# Antibody Fv variants against a STAS domain-containing protein

The target was a STAS domain-containing protein from Pseudomonadaceae.

Target sequence: MSQATLQVDAEGVVLLSGELDFASAPALREQLLDAAGRGQGPLVLDFAQVTQANSVALSLLLRAAEQAQRAGRSLQVRSLPAGLQSMAQVCGLEDWLQQGAQAPT

Starting Fv, with heavy chain (HC) and light chain (LC) each numbered sequentially: VH: QVQLVQSGAEVKKPGASVKVSCKASGYTSTNYIMNWVRQAPGQGLEWMGEIISIFGSTYYDEKFQGRVTMTRDTSISTAYMELSRLRSDDTAVYYCARAPFGGSIKEDYWGQGTTVTVSS VL: DIQMTQSPSFLSASVGDRVTITCRASQSVYNFLAWYQQKPEKAPKRLIYKISNLSSGVPSRFSGSGSGTEFTLTISSLQPEDFATYYCQQMRGDPTTFGQGTKLEIK

This is the structural model for those sequences.
């Protein structure tokens, strides 16, 4: 059974893996919030190892963007699955994602 | 500018439920994070949970898990918090507060508070 | 949970005084620290976010400092309208938590 995990690599990139859904989101959220405070420069989230995701993943992205803003960091997203990118477009979040998911000033 | 207006005071008996509403006006983004915070008489602030409006995603403090439900109706810019199986120690002022997400980080928005009294 | 401890719990001071309120976290909260003012029968109002940044409309006599686990709110010249209870809040972890409060009384 796939589960979701979060690891921070040697360069500080946050690597997300597994299934991002309602059941996995609470544990990931706590780890994302912590990761946003440990470092400088963009908070980089990499989705290359994510195997399944629904709107909960976008909710986590929005929360991570807020946390990055609180830390004075921008959010950068890599390898966003096509399904999530399509969903972001339908919800009016496409421009936000293209700008590096930076919080408004 | 955003204003958060909450529903009126409620008196409840133990075992009942209460549903508090929080209506936003002004800047009408459907993309916000609403927090719920309560304050028992003479005590400090206690975070209960949040809802991310665009998807209805919720996260609750473990203390309230199983008794709290947070929802929203984006068509009327209103968030709701329902607390079930009320006890006398749930007597408090309940606040909605909007996180800066989707707005200026320099701005801070709180509802006026809703007093809920639970008495036997 | 990350515990936030404020000191003092109660403070009495005169108009014009410089006052300092301290908040200590049980573990590092990085820069995820805010300060709130709450007047009787009113909702809290955020004064400071990210340790030292003033929220909109907050007078410059308020300032914040600190890092990691220890933080300070300072009012450089106390005014009559500063009578209130002050709270710190950490937003590093779930649940987000507040200090127990510092009641400031002006004499």

All structures were computed models of the complex, and all binding outcomes were predictions, not measurements.

## HC I52V

HC I52, in CDR-H2, rested against target S59. Given valine there, the model expected greatly diminished binding, and the starting design remained the incumbent. The candidate could not be placed reliably on the target. Valine is only a carbon shorter than isoleucine, so the fit against this helix may have depended on the longer side chain's full reach.

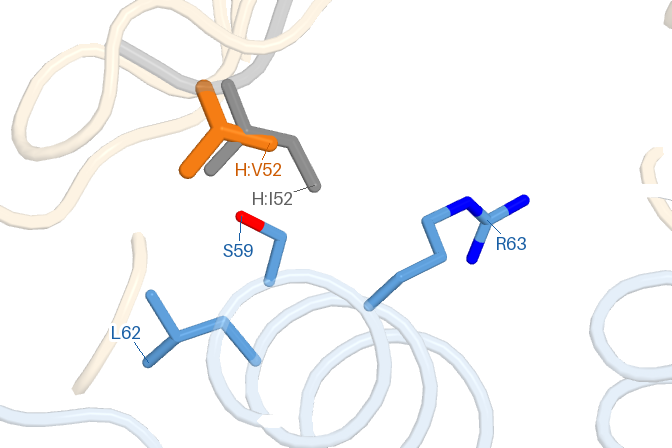
HC I52V, with the old side chain in gray, the new one in orange, and target S59, L62 and R63 in blue. Each close-up shows one of several predicted models, with close polar atoms joined by dashes; the discussion ignores those that don't recur across predictions.

## LC N31Y

LC N31, in CDR-L1, made a hydrogen bond to the backbone of target A71. Relative to the incumbent, tyrosine made the predicted interaction weaker, and the edit was dropped. The ring lay against target A71 without that bond, while LC Y30 gained a hydrogen bond to target R38. The new contacts apparently did not repay the loss of a short amide positioned to meet the backbone.

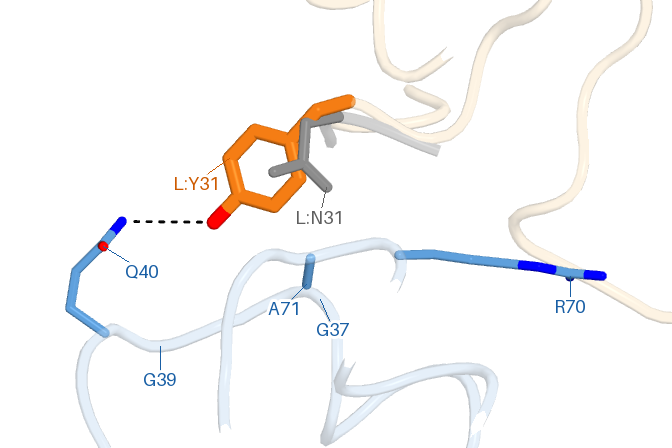
LC N31Y beside target G37, R70 and A71.

## HC F55L

HC F55, in CDR-H2, lay across target S55, L58, S59, L62 and C91. The leucine candidate was predicted to associate more readily and became the incumbent. HC L55 kept contact with target L58, S59 and L62, and LC Y30 additionally settled against target D34. Leucine preserved the hydrophobic character and may have fitted this patch more comfortably than a broad, rigid ring, even though it touched less of it.

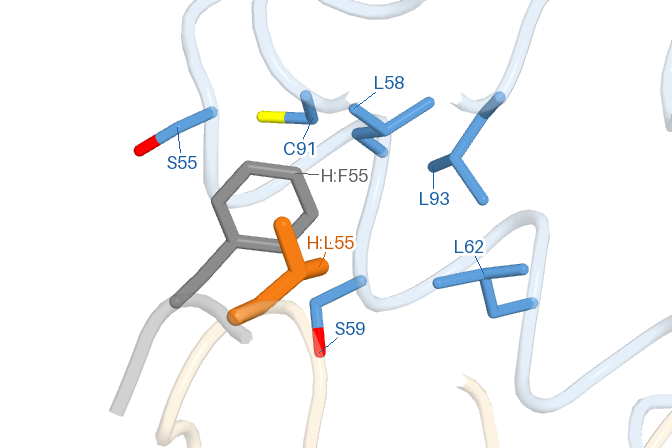
HC F55L among target S55, L58, S59, L62 and C91.

## HC I33G

HC I33, in CDR-H1, leaned on target E66. In the prediction, glycine appeared highly detrimental to binding and was not kept. No trustworthy arrangement of the complex emerged. Deleting the side chain probably removed the nonpolar surface that had met the carbon stem of the glutamate, and it may also have loosened the loop.

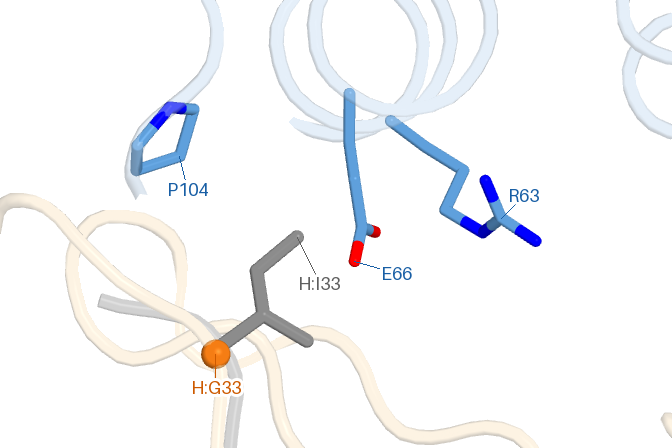
HC I33G laid onto the earlier design's pose, with target R63, E66 and P104.

## LC R92F

LC R92, in CDR-L3, formed a salt bridge with target D34 and a backbone hydrogen bond to target Q67. Phenylalanine sharply weakened modelled binding, so the incumbent stood. The candidate's position on the target was uncertain. A backbone bond could in principle survive this edit, which made the lost pairing with aspartate the likelier cause: an uncharged ring cannot form a salt bridge.

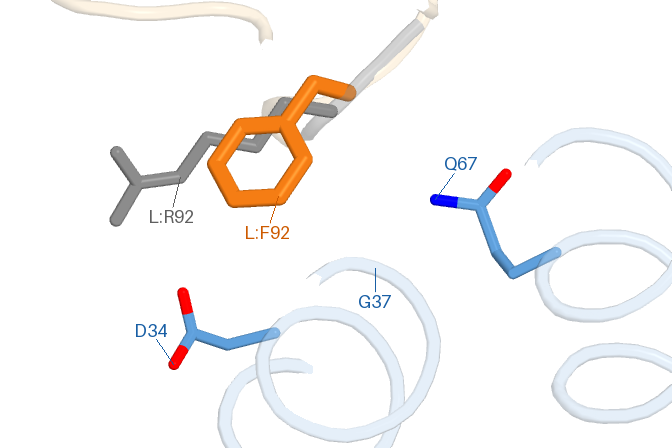
LC R92F near target D34, G37 and Q67.

## HC S104Y

HC S104, in CDR-H3, only grazed T105 at the target's C-terminus. The computed verdict on tyrosine was strongly destabilizing for binding, and serine stayed. The model gave no dependable complex to inspect. With so little direct contact to lose, the trouble may have come from the ring crowding the interface or changing the loop's shape.

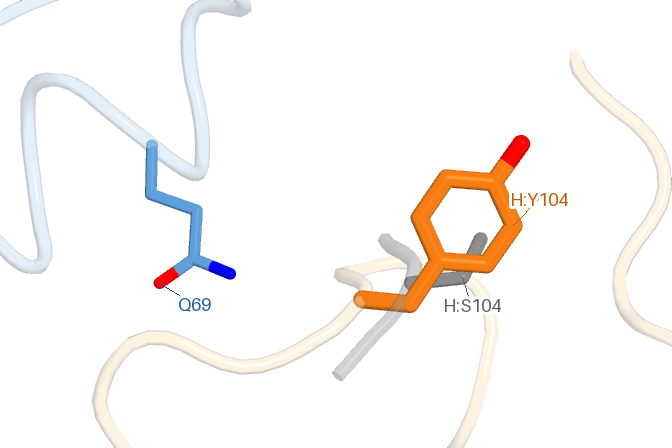
HC S104Y with target Q69.

## LC D94S

LC D94, in CDR-L3, formed salt bridges with target R29 and R63. Given serine, the model expected much poorer binding, and the edit was discarded. The binding geometry was left unresolved. Serine probably gave up the attraction to the arginines while being too small to offer a useful contact in exchange.

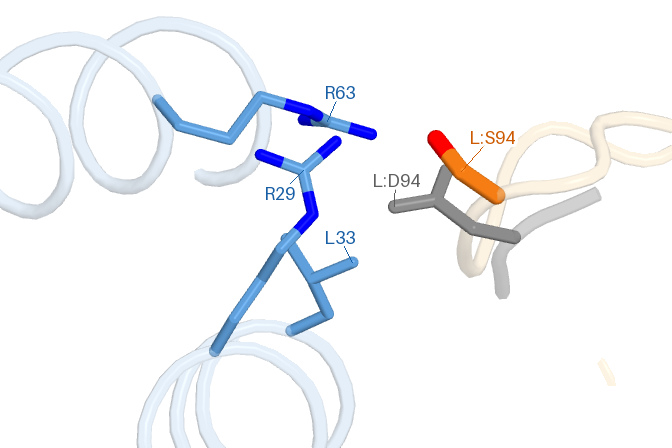
LC D94S laid onto the earlier design's pose, with target R29, L33 and R63.

## HC A99H

HC A99, at the base of CDR-H3, had no consistent contact with the target. Histidine made the predicted interaction stronger, and this candidate, which also carried HC F55L, became the incumbent. HC H99 made no lasting contact either, but HC S29 gained a hydrogen bond to target T105. An indirect shift of the loops was plausible, although contacts at the edited position did not explain the gain.

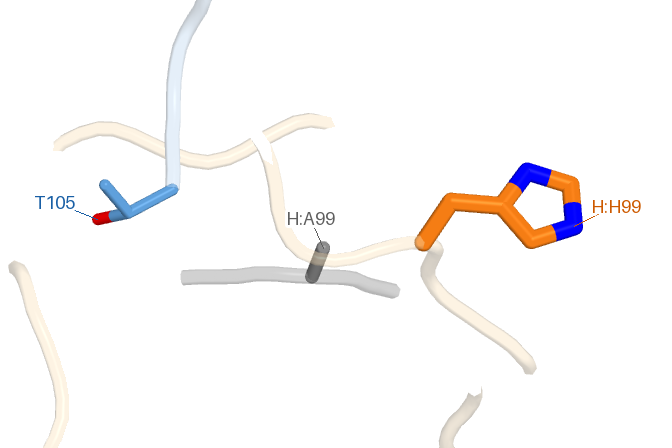
HC A99H with target T105.

## LC M91R

LC M91, in CDR-L3, lay against target R70, and its backbone hydrogen-bonded to target Q67 and R70. The arginine candidate was predicted to associate far less readily than the incumbent and was set aside. It had no well-defined placement. The likely difficulty was that a neutral side chain suited to lying along target R70 had been replaced by one with the same positive charge.

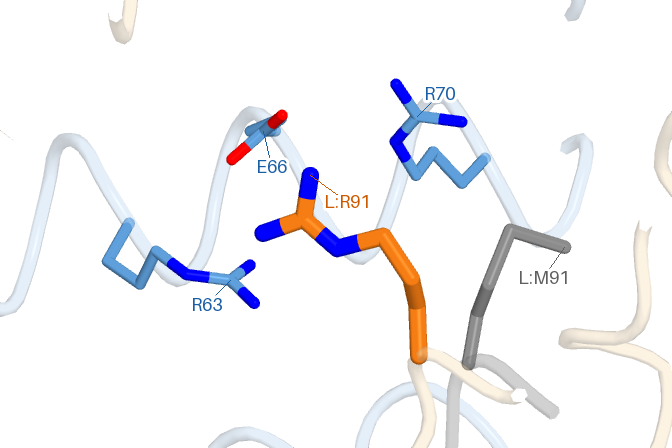
LC M91R near target R63, E66 and R70.

## HC I33S

In the incumbent, HC I33 touched target R63, E66 and P104. Serine appeared severely detrimental to modelled binding and was rejected. HC S33 hydrogen-bonded to target E66, and HC Y59 met target R63. However, HC E50 lost its salt bridge with target R29, HC I52 parted from target S59, and HC S29 lost its bond to target T105. Together with the glycine result, this suggested that isoleucine's bulk supported the surrounding interface in a way a local hydrogen bond could not.

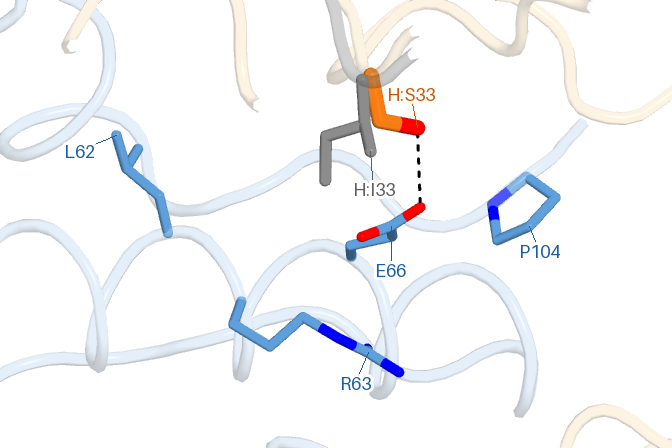
HC I33S beside target L62, R63, E66 and P104.

## LC D94Q

LC D94 still paired with target R29 and R63 in the incumbent. Glutamine weakened predicted binding and was not carried forward. LC Q94 hydrogen-bonded to target R29 and reached target L33. The longer, neutral side chain seemed to recover part of what the salt bridges had supplied, which could explain why the penalty was milder than with serine.

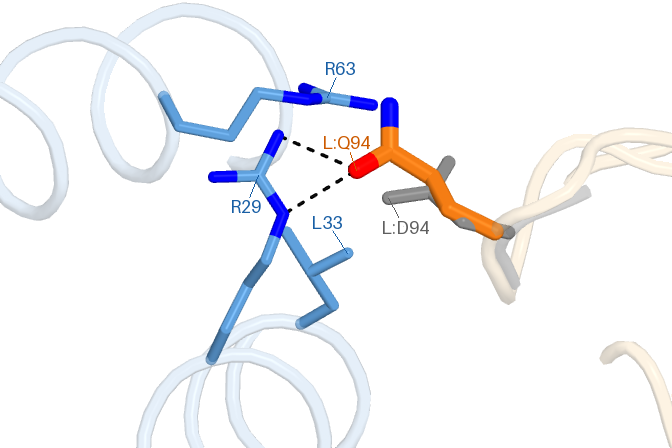
LC D94Q with target R29, L33 and R63.

## LC D94L

This edit exchanged the same aspartate, the partner of target R29 and R63, for a nonpolar side chain. The computed verdict was roughly neutral for binding, and the incumbent was retained. LC L94 rested against target L33. The salt bridges at this position disappeared, as did the one between HC E50 and target R29. Hydrophobic contact between the leucines apparently compensated, so negative charge was not the only workable chemistry here.

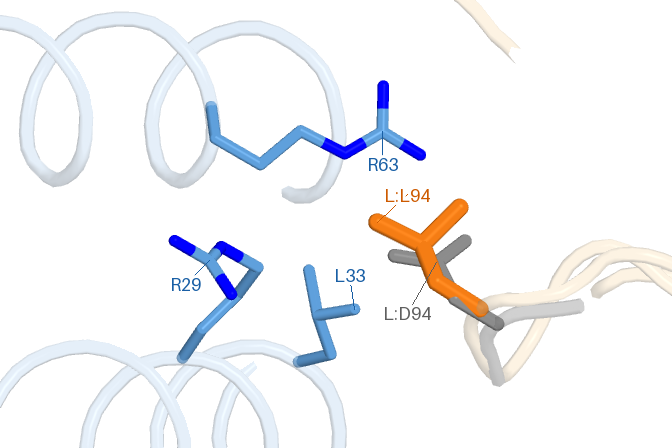
LC D94L with target R29, L33 and R63.

## HC G102Y

HC G102, in CDR-H3, brushed target Q69 and the target's tail from Q102 to T105. Given tyrosine, the model expected diminished binding, and glycine was kept. HC Y102 made only glancing contact with target L62, L93 and W96, and the bond from HC S29 to target T105 was lost. The ring may have displaced the tail without settling firmly onto the hydrophobic surface.

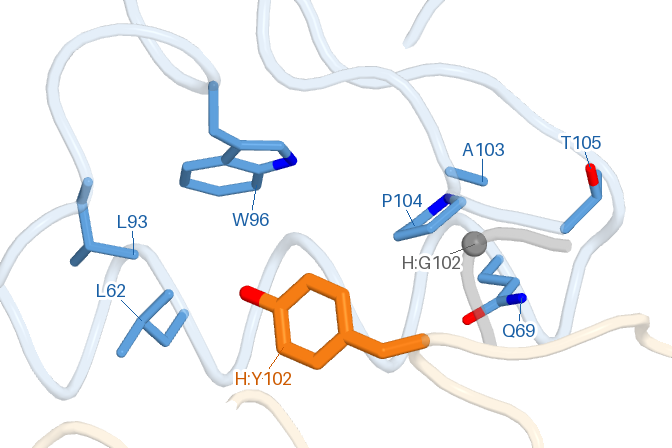
HC G102Y among target L62, Q69, L93, W96 and T105.

## HC Y59H

HC Y59, in CDR-H2, lay against target R29. Relative to the incumbent, histidine made the predicted interaction far weaker, and the edit was dropped. The model could not settle on a bound arrangement. Tyrosine offers a broad, electron-rich face to arginine, and the smaller, more polar imidazole was probably a poor substitute.

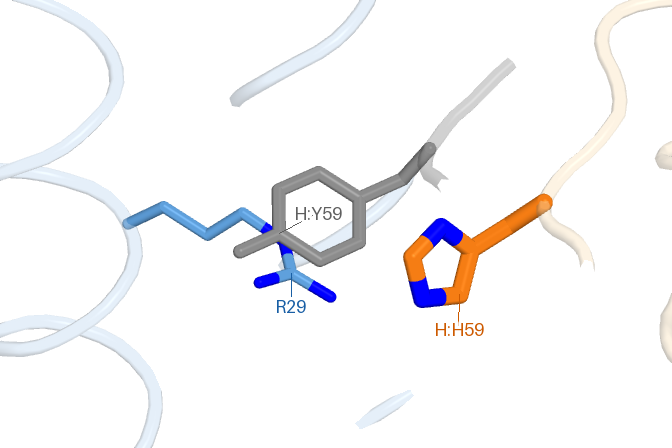
HC Y59H beside target R29.

## LC Y30H

LC Y30, in CDR-L1, hydrogen-bonded to target D34 and covered target D34, G37 and R38. The histidine candidate was predicted to associate much less readily, leaving the incumbent in place. Its contacts could not be assigned with confidence. Histidine can donate a hydrogen bond, but it may have been too short to reach the aspartate while also covering the end of the helix.

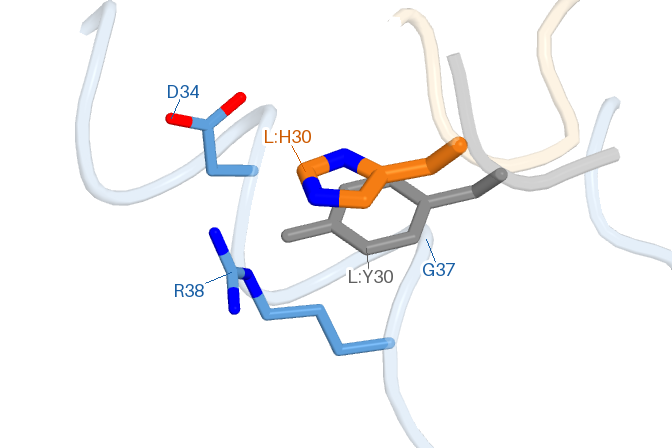
LC Y30H near target D34, G37 and R38.

## HC H99G

HC H99 had no persistent contact with the target. In the prediction, glycine appeared beneficial to binding, and this candidate became the incumbent. HC G99 only skimmed target E66 and R70, but neighbouring HC P100 now pressed against target E66 and Q69 and made a backbone hydrogen bond to the latter. The bond from HC S29 to target T105 was lost. Glycine's backbone freedom may have let CDR-H3 settle onto the helix. Size alone was no explanation, since the larger histidine had outranked alanine.

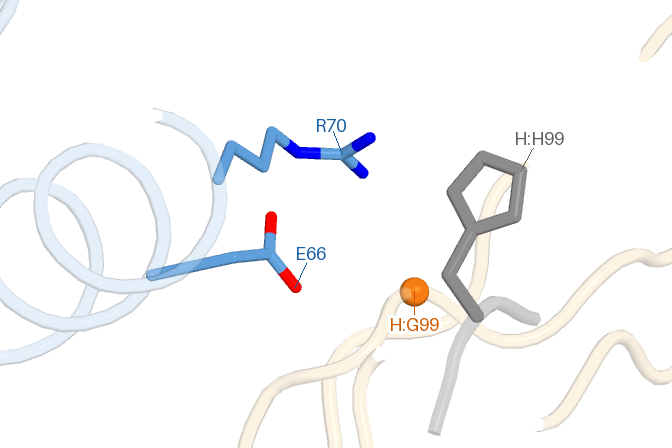
HC H99G with target E66 and R70.

## LC D94P

In the new incumbent, LC D94 held a salt bridge with target R29. Proline greatly weakened modelled binding and was not adopted. No credible placement was obtained. Because leucine had been tolerated, loss of charge seemed an incomplete explanation. Proline may have distorted the CDR-L3 backbone while lacking the reach to engage target L33.

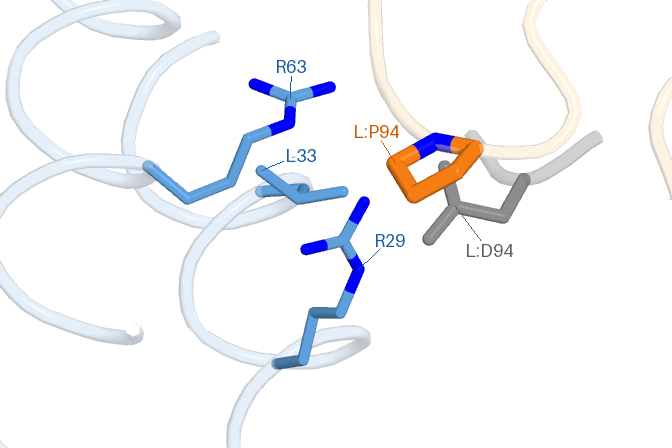
LC D94P laid onto the earlier design's pose, with target R29, L33 and R63.

## HC G99K

HC G99 lightly touched target E66 and R70. The computed verdict on lysine was heavily destabilizing for binding, and glycine stayed. HC K99 found no stable partner on the target. HC E50 lost its salt bridges with target R29 and R63, pairing instead with target R70 and approaching the like-charged target E66. Target R63 also left HC I33 and met HC Y59. The long, charged side chain seemed to have shifted the binder into a less favorable alignment along the helix.

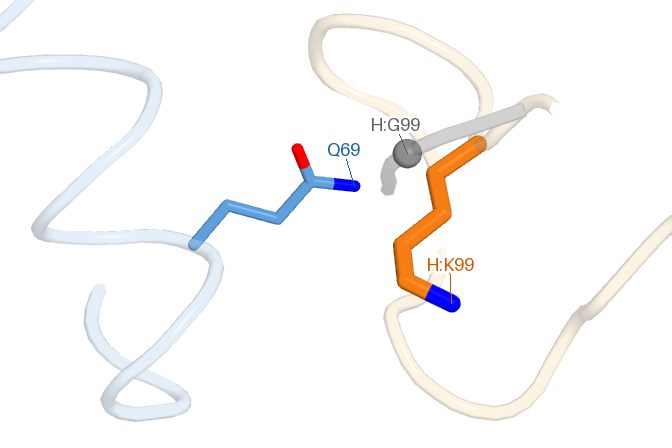
HC G99K with target Q69, the old binder laid onto the new pose.

## The final design: HC F55L and HC A99G

The best design overall carried HC F55L and HC A99G, the latter reached by way of histidine. It ranked far above the start in predicted binding, and its interface was modelled with confidence.

Final sequence: VH: QVQLVQSGAEVKKPGASVKVSCKASGYTSTNYIMNWVRQAPGQGLEWMGEIISILGSTYYDEKFQGRVTMTRDTSISTAYMELSRLRSDDTAVYYCARGPFGGSIKEDYWGQGTTVTVSS VL: DIQMTQSPSFLSASVGDRVTITCRASQSVYNFLAWYQQKPEKAPKRLIYKISNLSSGVPSRFSGSGSGTEFTLTISSLQPEDFATYYCQQMRGDPTTFGQGTKLEIK

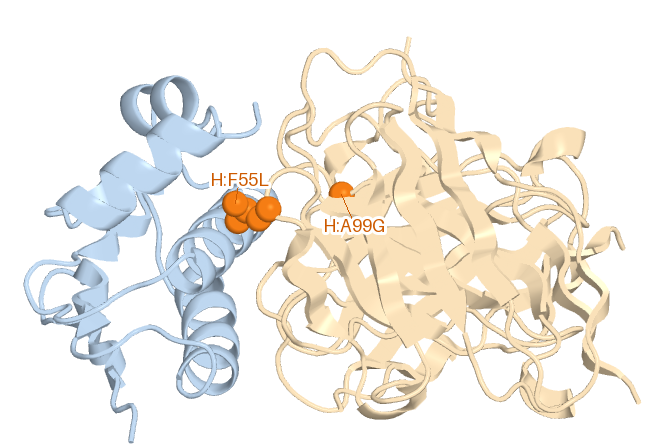
The whole final complex, with the target in pale blue, the binder in pale orange, and the HC F55L and HC A99G positions as orange spheres.

## What this target wanted from a binder

The predictions favored closely fitted hydrophobic side chains along the target helix running from L58 to A71: isoleucine at HC 33 against target R63 and E66, isoleucine at HC 52 against target S59 and L62, and leucine over phenylalanine at HC 55. Neutral LC M91 suited target R70. Glycine ranked highest of the residues tried at HC 99, probably through loop shape, with HC P100 and F101 meeting the helix around target E66 and Q69. HC I54 and LC F32 added nonpolar contact but were never varied.

Around that core, the models favored complementary polar groups: HC E50 facing target R29 and R63, LC R92 facing target D34, and the LC N31 amide meeting the backbone of target A71. They preferred tyrosine to histidine at HC 59, against target R29, and at LC 30, against target D34. LC 94 could be either an aspartate for target R29 or a leucine for target L33, whereas glutamine did worse, and serine and proline far worse.

The predictions argued against shrinking HC I33 or I52, replacing LC R92 with an uncharged ring, introducing positive charge at LC 91 or HC 99, and putting a bulky tyrosine at LC 31, HC 102 or HC 104.